# Tuning an antibody against a Myxococcus ABM domain-containing protein

The target, an ABM domain-containing protein from Myxococcus: MAVMVMVKLRSQSEYDAVARELVRRGVTSTALLSHVSAATDEGFLVVDIWPSRQAWEQFVSSKLEPCMKAVPGIARPEVRIFEAYNVGWPGRMAEAEEQPQAH

The starting antibody Fv, numbered sequentially along each chain: VH: QVQLQQPGAEVVKPGASVRLSCKASGYTITDWDMNWVKQRPGQGLEWIGNIDPDNGKTNHNEKFKSKATLTADTSSSTAYMQLSSLTSDDSAVYYCAREQWLSGALAYWGQGTTLTVSS VL: DVQMTQSPASLSVSVGETVTITCRASENIKKKLAWYQQKQGKSPQLLVYAGVEVKAGVPSRFSGSGSGTQYSLKINSLQSEDFGSYYCQHVYKHPFTFGSGTKLEIK

Folding the sequences together gives this model.
Amino acid sequence: MAVMVMVKLRSQSEYDAVARELVRRGVTSTALLSHVSAATDEGFLVVDIWPSRQAWEQFVSSKLEPCMKAVPGIARPEVRIFEAYNVGWPGRMAEAEEQPQAH
Amino acid sequence: QVQLQQPGAEVVKPGASVRLSCKASGYTITDWDMNWVKQRPGQGLEWIGNIDPDNGKTNHNEKFKSKATLTADTSSSTAYMQLSSLTSDDSAVYYCAREQWLSGALAYWGQGTTLTVSS
Amino acid sequence: DVQMTQSPASLSVSVGETVTITCRASENIKKKLAWYQQKQGKSPQLLVYAGVEVKAGVPSRFSGSGSGTQYSLKINSLQSEDFGSYYCQHVYKHPFTFGSGTKLEIK
Repeated sequence: MAVMVMVKLRSQSEYDAVARELVRRGVTSTALLSHVSAATDEGFLVVDIWPSRQAWEQFVSSKLEPCMKAVPGIARPEVRIFEAYNVGWPGRMAEAEEQPQAH
Repeated sequence: QVQLQQPGAEVVKPGASVRLSCKASGYTITDWDMNWVKQRPGQGLEWIGNIDPDNGKTNHNEKFKSKATLTADTSSSTAYMQLSSLTSDDSAVYYCAREQWLSGALAYWGQGTTLTVSS
Repeated sequence: DVQMTQSPASLSVSVGETVTITCRASENIKKKLAWYQQKQGKSPQLLVYAGVEVKAGVPSRFSGSGSGTQYSLKINSLQSEDFGSYYCQHVYKHPFTFGSGTKLEIK
């Protein structure tokens, strides 16, 4: 069952620092299906689609948490996980399979 | 994969000290706090404390502050808990457990060391 | 220190029944609460983190709920493998104390 994962960070600078650490550690591919991020009133929000809760948790434990802990002064983000009701790629239904983008 | 390896049993005499070990594999020990938990026979779980192996900073439940000393050896990827002035009340299973950083919950557990304090 | 009050201390129930175990914190712990299952002779295993998030691989009959000071673990349609002890723990501020536990026994 695909899951929608919401991660709330304090700022874009925290997001960028984590992204740099992922790149530095060579995290170039994941099982991630979709990644969207934006500034909000409350900080910086990431919305991911993962193919399963297990795929998300494996990425977190092996890649994401070590990267985040390496960022000086980073706060533990709020994370919520929801079973996806519907996941659609209207512009991609007629195309060849596209690889997930790493966060 | 994350594994925490503990000796199965330790037998010691009252009044002595013992050092319990927890060997970590499958991750970098300096990236994660290590927690220690006590469970007396037929009783619940008690949080003893934790250590950040990177800088040696510890936190204790006040009940265990004078009883337990937490250390880590990063070169051997091993956390230690020394229990001093042992009495029969210290006879218990002792677990090490590693947190899941995003939640703080204890996601990985050793199999526990059964400590018996006996004359 | 945050005090955790867990109830009930024990339950005698049959396979197929629904069980609810509760934990109350002495102050708002902001969903920084975990639930563990411990089967006899085994290490505890994480079931629920952040108050409501079920760990991957945990059967769907388990659910966590709550916020603030009041939290619950619910087991729908108990299976024989669900008997054992259950503990809550807050991870809000040190010390990270456990609830006293709930022993779930076959009736």

Every structure and outcome here is a computed prediction, with nothing measured in a lab.

## 1. VH W32Q and E99T

VH W32, in CDR-H1, packed against target E65 and P66, while VH E99, in CDR-H3, formed a salt bridge with target R76. Predicted binding after W32Q and E99T was far weaker than at the start.

The mutant had no reliable pose. Losing the aromatic surface or altering the side chain near target R76 could each have mattered, and both were discarded.

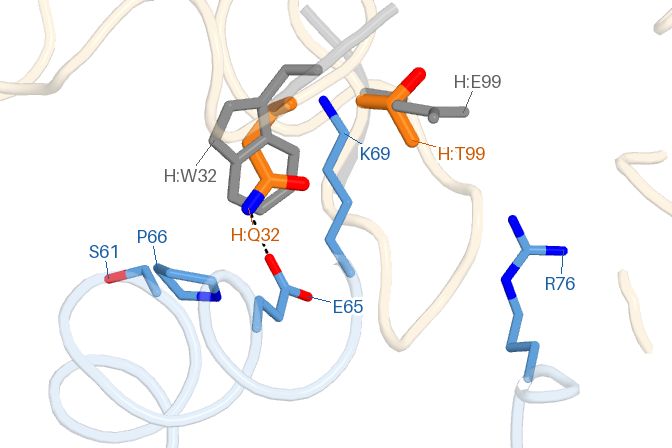
VH W32Q and E99T near target E65, P66 and R76, with old side chains in gray, new ones in orange and target residues in blue. Dashes in these pictures mark polar contacts in a single prediction; the text goes by what most predictions agree on, which may be fewer bonds.

## 2. VH Y108E

VH Y108, in CDR-H3, only grazed target S61. Modeled as Y108E, the antibody appeared to bind about as well as before.

The glutamate found no lasting partner, though VH L102 picked up packing on target V79, and VL Y49 on target E57. The tyrosine probably contributed little at this stage, but it stayed.

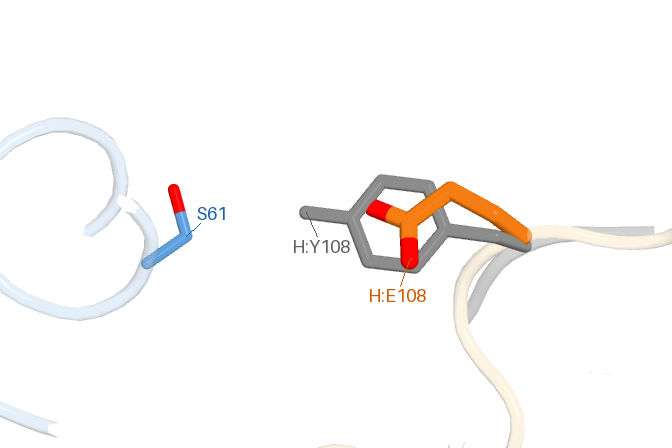
VH Y108E beside target S61.

## 3. VH E99I

E99I replaced the VH glutamate that paired with target R76, this time on its own. The predicted call was a large loss of binding.

No dependable pose emerged. Isoleucine, like the earlier threonine, is branched close to the backbone and cannot reach out with a polar tip, which may suit this part of the loop poorly. The starting design remained the best so far.

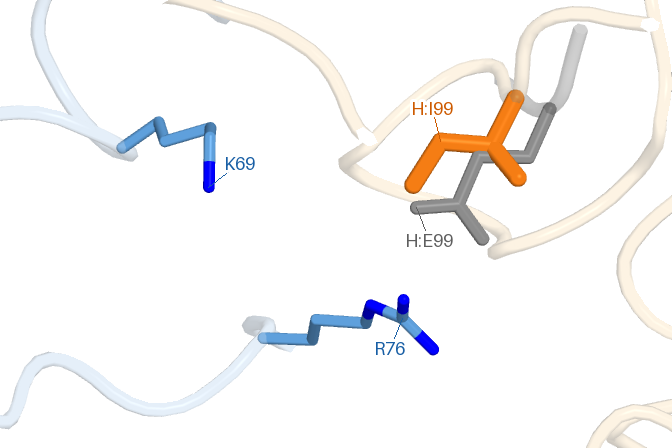
VH E99I with target K69 and R76.

## 4. VH L102V and VL K55T

VH L102, in CDR-H3, packed on target V60, E65, M68 and P77, and its backbone hydrogen-bonded to E65. VL K55, in CDR-L2, brushed target R53 and E57. Binding after L102V and K55T was predicted to be weaker.

The complex could not be placed with confidence. Valine may be too short for that largely hydrophobic patch, though the VL substitution could share the blame. Neither was kept.

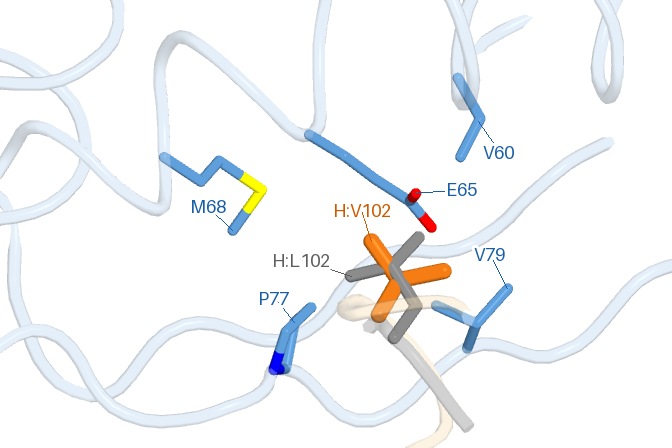
VH L102V among target V60, E65, M68, P77 and V79.

## 5. VH D31S and VL Y49H

The backbone of VH D31, in CDR-H1, hydrogen-bonded to target K69, and the framework residue VL Y49 hydrogen-bonded to target E57. When D31S and Y49H were modeled together, they appeared to impair binding severely.

Again the pose was uncertain. Serine retains the backbone but removes a negative charge near a lysine, and histidine lacks tyrosine's reach. Either could explain the result, and both were dropped.

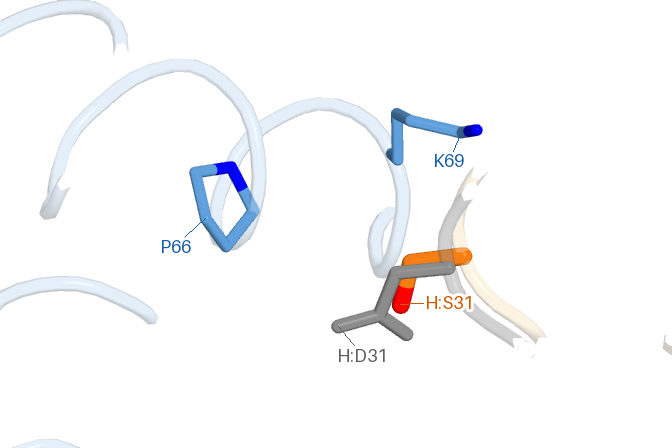
VH D31S near target P66 and K69, with the mutant laid onto the earlier design's pose.

## 6. VH W32H and S103Y

VH W32 rested on target E65 and P66, whereas VH S103, in CDR-H3, had no stable contact. For W32H with S103Y, the prediction was improved binding.

The histidine still packed on target E65 and hydrogen-bonded to the backbone of S61, while the tyrosine reached target E57 and V60. VH R98 and Q100 gained hydrogen bonds to target S61 and E65, respectively. The bond from VH D31 to target K69 and the VH E99 salt bridge were lost.

A compact polar ring and extra aromatic surface plausibly fit this helical face better, although their effects could not be separated. This became the best design so far.

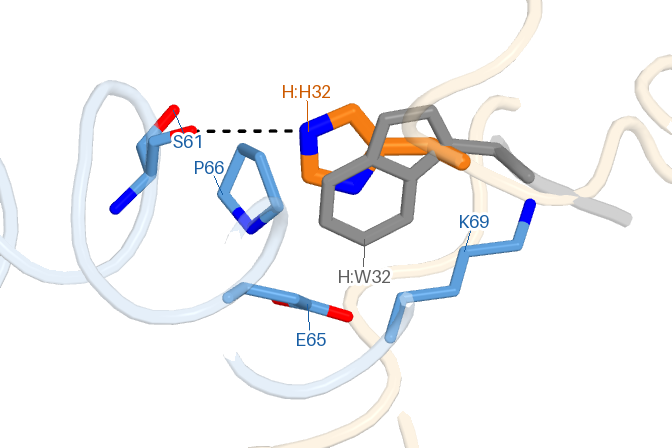
VH W32H with target S61, E65, P66 and K69.

## 7. VL V54D and A56N

In CDR-L2, VL V54 made a backbone hydrogen bond to target R53. VL A56 packed on target R53 and Q54, with a backbone hydrogen bond to E57. Computed binding after V54D and A56N was weaker than for the best design so far.

Both backbone bonds disappeared. The aspartate hardly touched target R53 despite its opposite charge, and the asparagine packed only on R53. VH E99 regained its salt bridge, but VH D31 lost one with target R25. The polar pair may have kept the loop from lying close to the helix, and it was set aside.

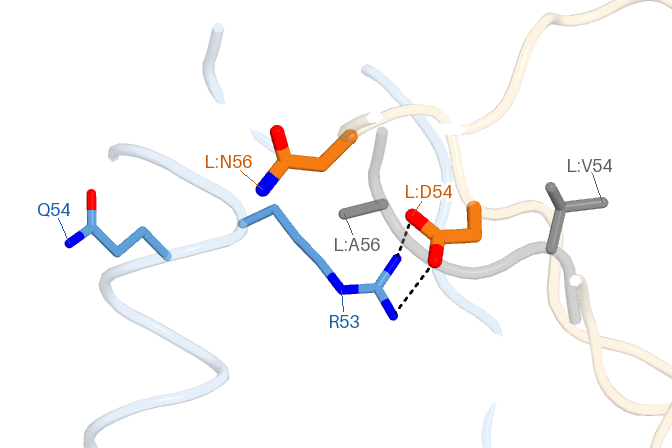
VL V54D and A56N near target R53 and Q54, with the old binder laid onto the new pose.

## 8. VH H32K and Q100L

VH H32 bonded to the backbone of target S61 and packed on E65, to which VH Q100, in CDR-H3, also hydrogen-bonded. In the model, H32K with Q100L appeared to weaken binding greatly.

There was no trustworthy pose. A lysine near a glutamate might look attractive, but this pair also removed a ring and a polar partner for target E65, a possible reason for the decline. Neither went forward.

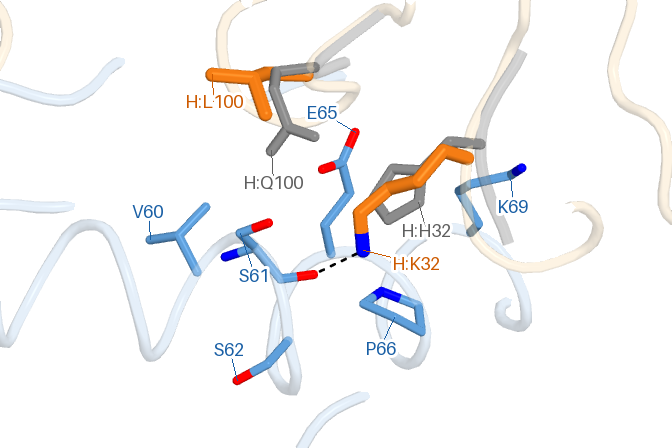
VH H32K and Q100L near target S61, E65 and P66.

## 9. VL E53Q

VL E53, in CDR-L2, formed salt bridges with target R53 and R80, packed on I81 and hydrogen-bonded to its backbone. The predicted call on E53Q was little change in binding.

Glutamine hydrogen-bonded to target R53 and still packed on I81. A neutral side chain of the same shape seemed sufficient, suggesting that the exposed salt bridges added little. The best design so far was unchanged.

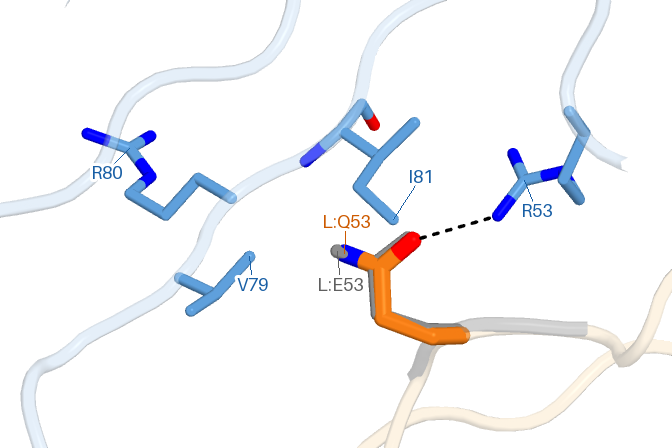
VL E53Q with target R53, R80 and I81.

## 10. VH G104N with VL V52P and V54I

VH G104, in CDR-H3, lightly touched target R76, as VL V52, in CDR-L2, did target R80. VL V54 held its backbone bond to target R53. After G104N, V52P and V54I, expected binding was about the same.

The asparagine hydrogen-bonded to target R76, and the VH E99 salt bridge returned. The proline stayed peripheral and the isoleucine kept the backbone bond. However, VL Y49 lost its bond to target E57, and VL E53 its salt bridge with target R53. Gains and losses may have canceled, and none of the substitutions was retained.

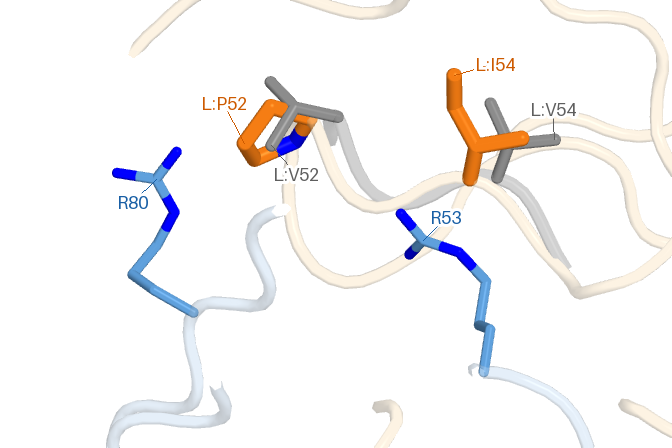
VL V52P and V54I near target R53 and R80.

## 11. VH G104L and A105S with VL E53Q

VH G104 skimmed target R76, its neighbor VH A105 had no steady contact, and VL E53 engaged target R53, R80 and I81. Modeling G104L, A105S and E53Q together appeared to enhance binding greatly.

The leucine packed on target R76, the serine made no lasting contact, and the glutamine hydrogen-bonded to target R53 and the I81 backbone. VH Y103 now hydrogen-bonded to target W56 and packed on V79, while VH H32 and Q100 lost their hydrogen bonds.

Because E53Q alone had been neutral, the VH substitutions were probably involved. Leucine can cover the nonpolar stretch of an arginine, but its effect was never isolated. All three were carried into the new best design so far.

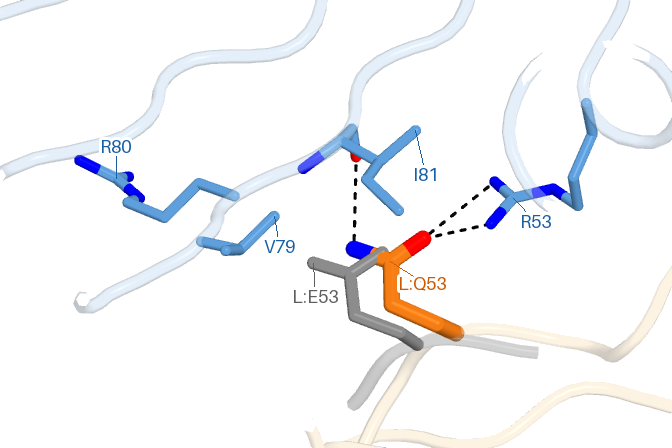
VL E53Q with target R53, V79, R80 and I81.

## 12. VL A56K

VL A56 sat against target R53 and Q54, its backbone bonded to E57. With A56K, the prediction was a steep drop in binding.

No convincing pose was found. A long, positive side chain could crowd the helix and repel target R53. Together with the mutant carrying A56N, this suggested a site with little spare room, and alanine stayed.

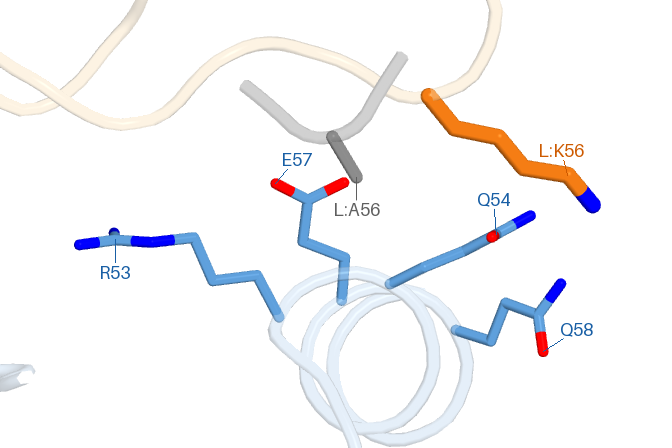
VL A56K near target R53, Q54 and E57.

## 13. VH E99Q

By now VH E99 made only glancing contact with target R76. Predicted binding after E99Q was stronger.

The glutamine had no steady target contact, so contacts did not explain the gain. Unlike isoleucine or threonine, both tried in the starting design, it preserves glutamate's shape, and it may have supported the loop while shedding a charge that was no longer paired. This became the best design so far.

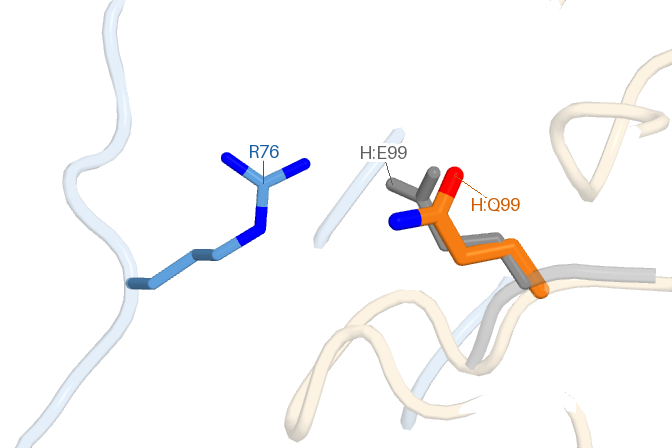
VH E99Q near target R76.

## 14. VH H32Y, Q100G and L102F

VH H32 packed on target E65, which VH Q100 barely reached. VH L102 lay against target V60, E65, P77 and V79. The modeled combination of H32Y, Q100G and L102F appeared to impair binding.

Yet the tyrosine added hydrogen bonds to target E65 and the S61 backbone, and the phenylalanine extended to target L64 and M68. VH R98 did lose its bond to target S61. Glycine may have loosened the loop, or the larger rings may have strained the fit, but the contacts offered no clear answer. The mutant was not adopted.

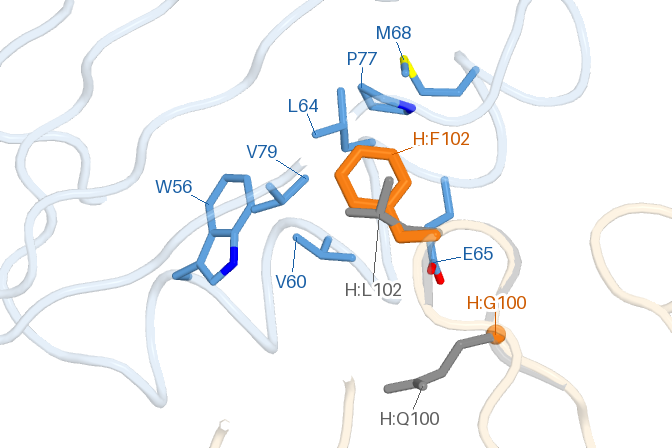
VH Q100G and L102F near target V60, L64, E65, M68, P77 and V79.

## 15. VH Y108F and VL Y49L

VH Y108 now hydrogen-bonded to target S61. VL Y49 hydrogen-bonded to target R53 and E57 and packed on E57 and I81. The predicted call on Y108F with Y49L was reduced binding.

Without its hydroxyl, the phenylalanine only brushed target S61, and the leucine lost steady contact altogether. VL Q53 also exchanged its bonds to target R53 and I81 for one to the V79 backbone. VL Y49L removed more and was the likelier cause, though it was not tested alone. Both tyrosines stayed.

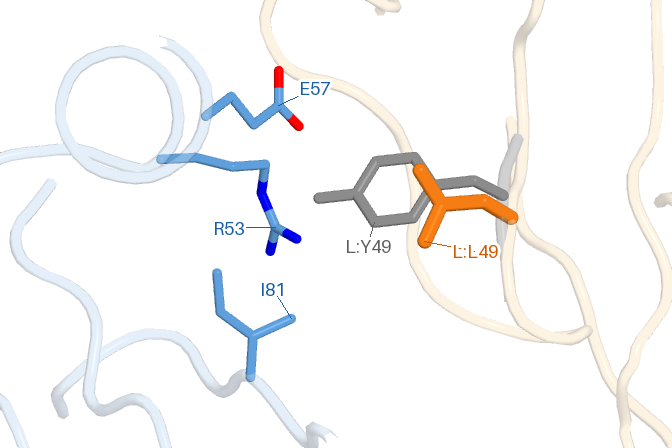
VL Y49L with target R53, E57 and I81.

## What this target wants from a binder

The best design overall was mutant 13, carrying VH W32H, E99Q, S103Y, G104L and A105S with VL E53Q. It had a confidently modeled interface and far better predicted binding than the start.

Its sequence: VH: QVQLQQPGAEVVKPGASVRLSCKASGYTITDHDMNWVKQRPGQGLEWIGNIDPDNGKTNHNEKFKSKATLTADTSSSTAYMQLSSLTSDDSAVYYCARQQWLYLSLAYWGQGTTLTVSS VL: DVQMTQSPASLSVSVGETVTITCRASENIKKKLAWYQQKQGKSPQLLVYAGVQVKAGVPSRFSGSGSGTQYSLKINSLQSEDFGSYYCQHVYKHPFTFGSGTKLEIK

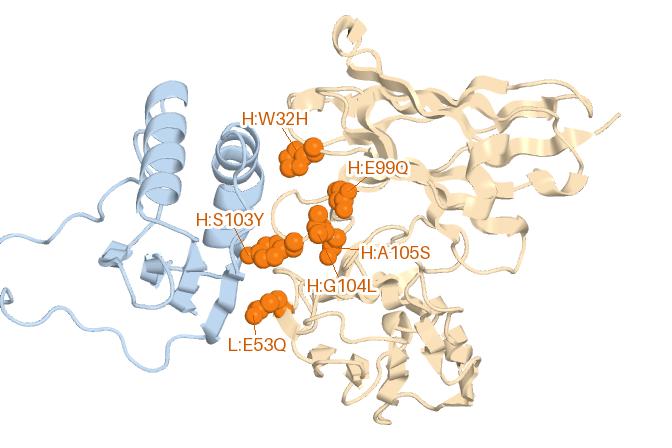
The final complex, with the target in pale blue, the binder in pale orange and side chains that differ from the start as orange spheres.

The predictions favored a hydrophobic, aromatic CDR-H3 tip. VH W101, never varied, lay against target E65, M68, K69, I74, R76 and P77. Beside it, VH L102 covered target V60, P77 and V79, VH Y103 reached W56 and V79, and VH L104 packed on R76. Around that core sat a compact ring at VH 32, an unbranched, neutral glutamine at VH 99, and polar partners for the target: VH R98 and Y108 for S61, and VH D52 for K69.

In VL, the models favored tyrosine at 49, a glutamate or glutamine at 53, a nonpolar residue at 54 and a small one at 56, holding the chain against target R53, Q54, E57 and I81.

They disfavored isoleucine at VH 99 and lysine at VL 56. Mutants that resized VH L102 or replaced VH Q100 or VL Y49 also fared worse, though always alongside other substitutions. Across the series, close fit seemed a better guide to predicted binding than opposite charges or extra contacts.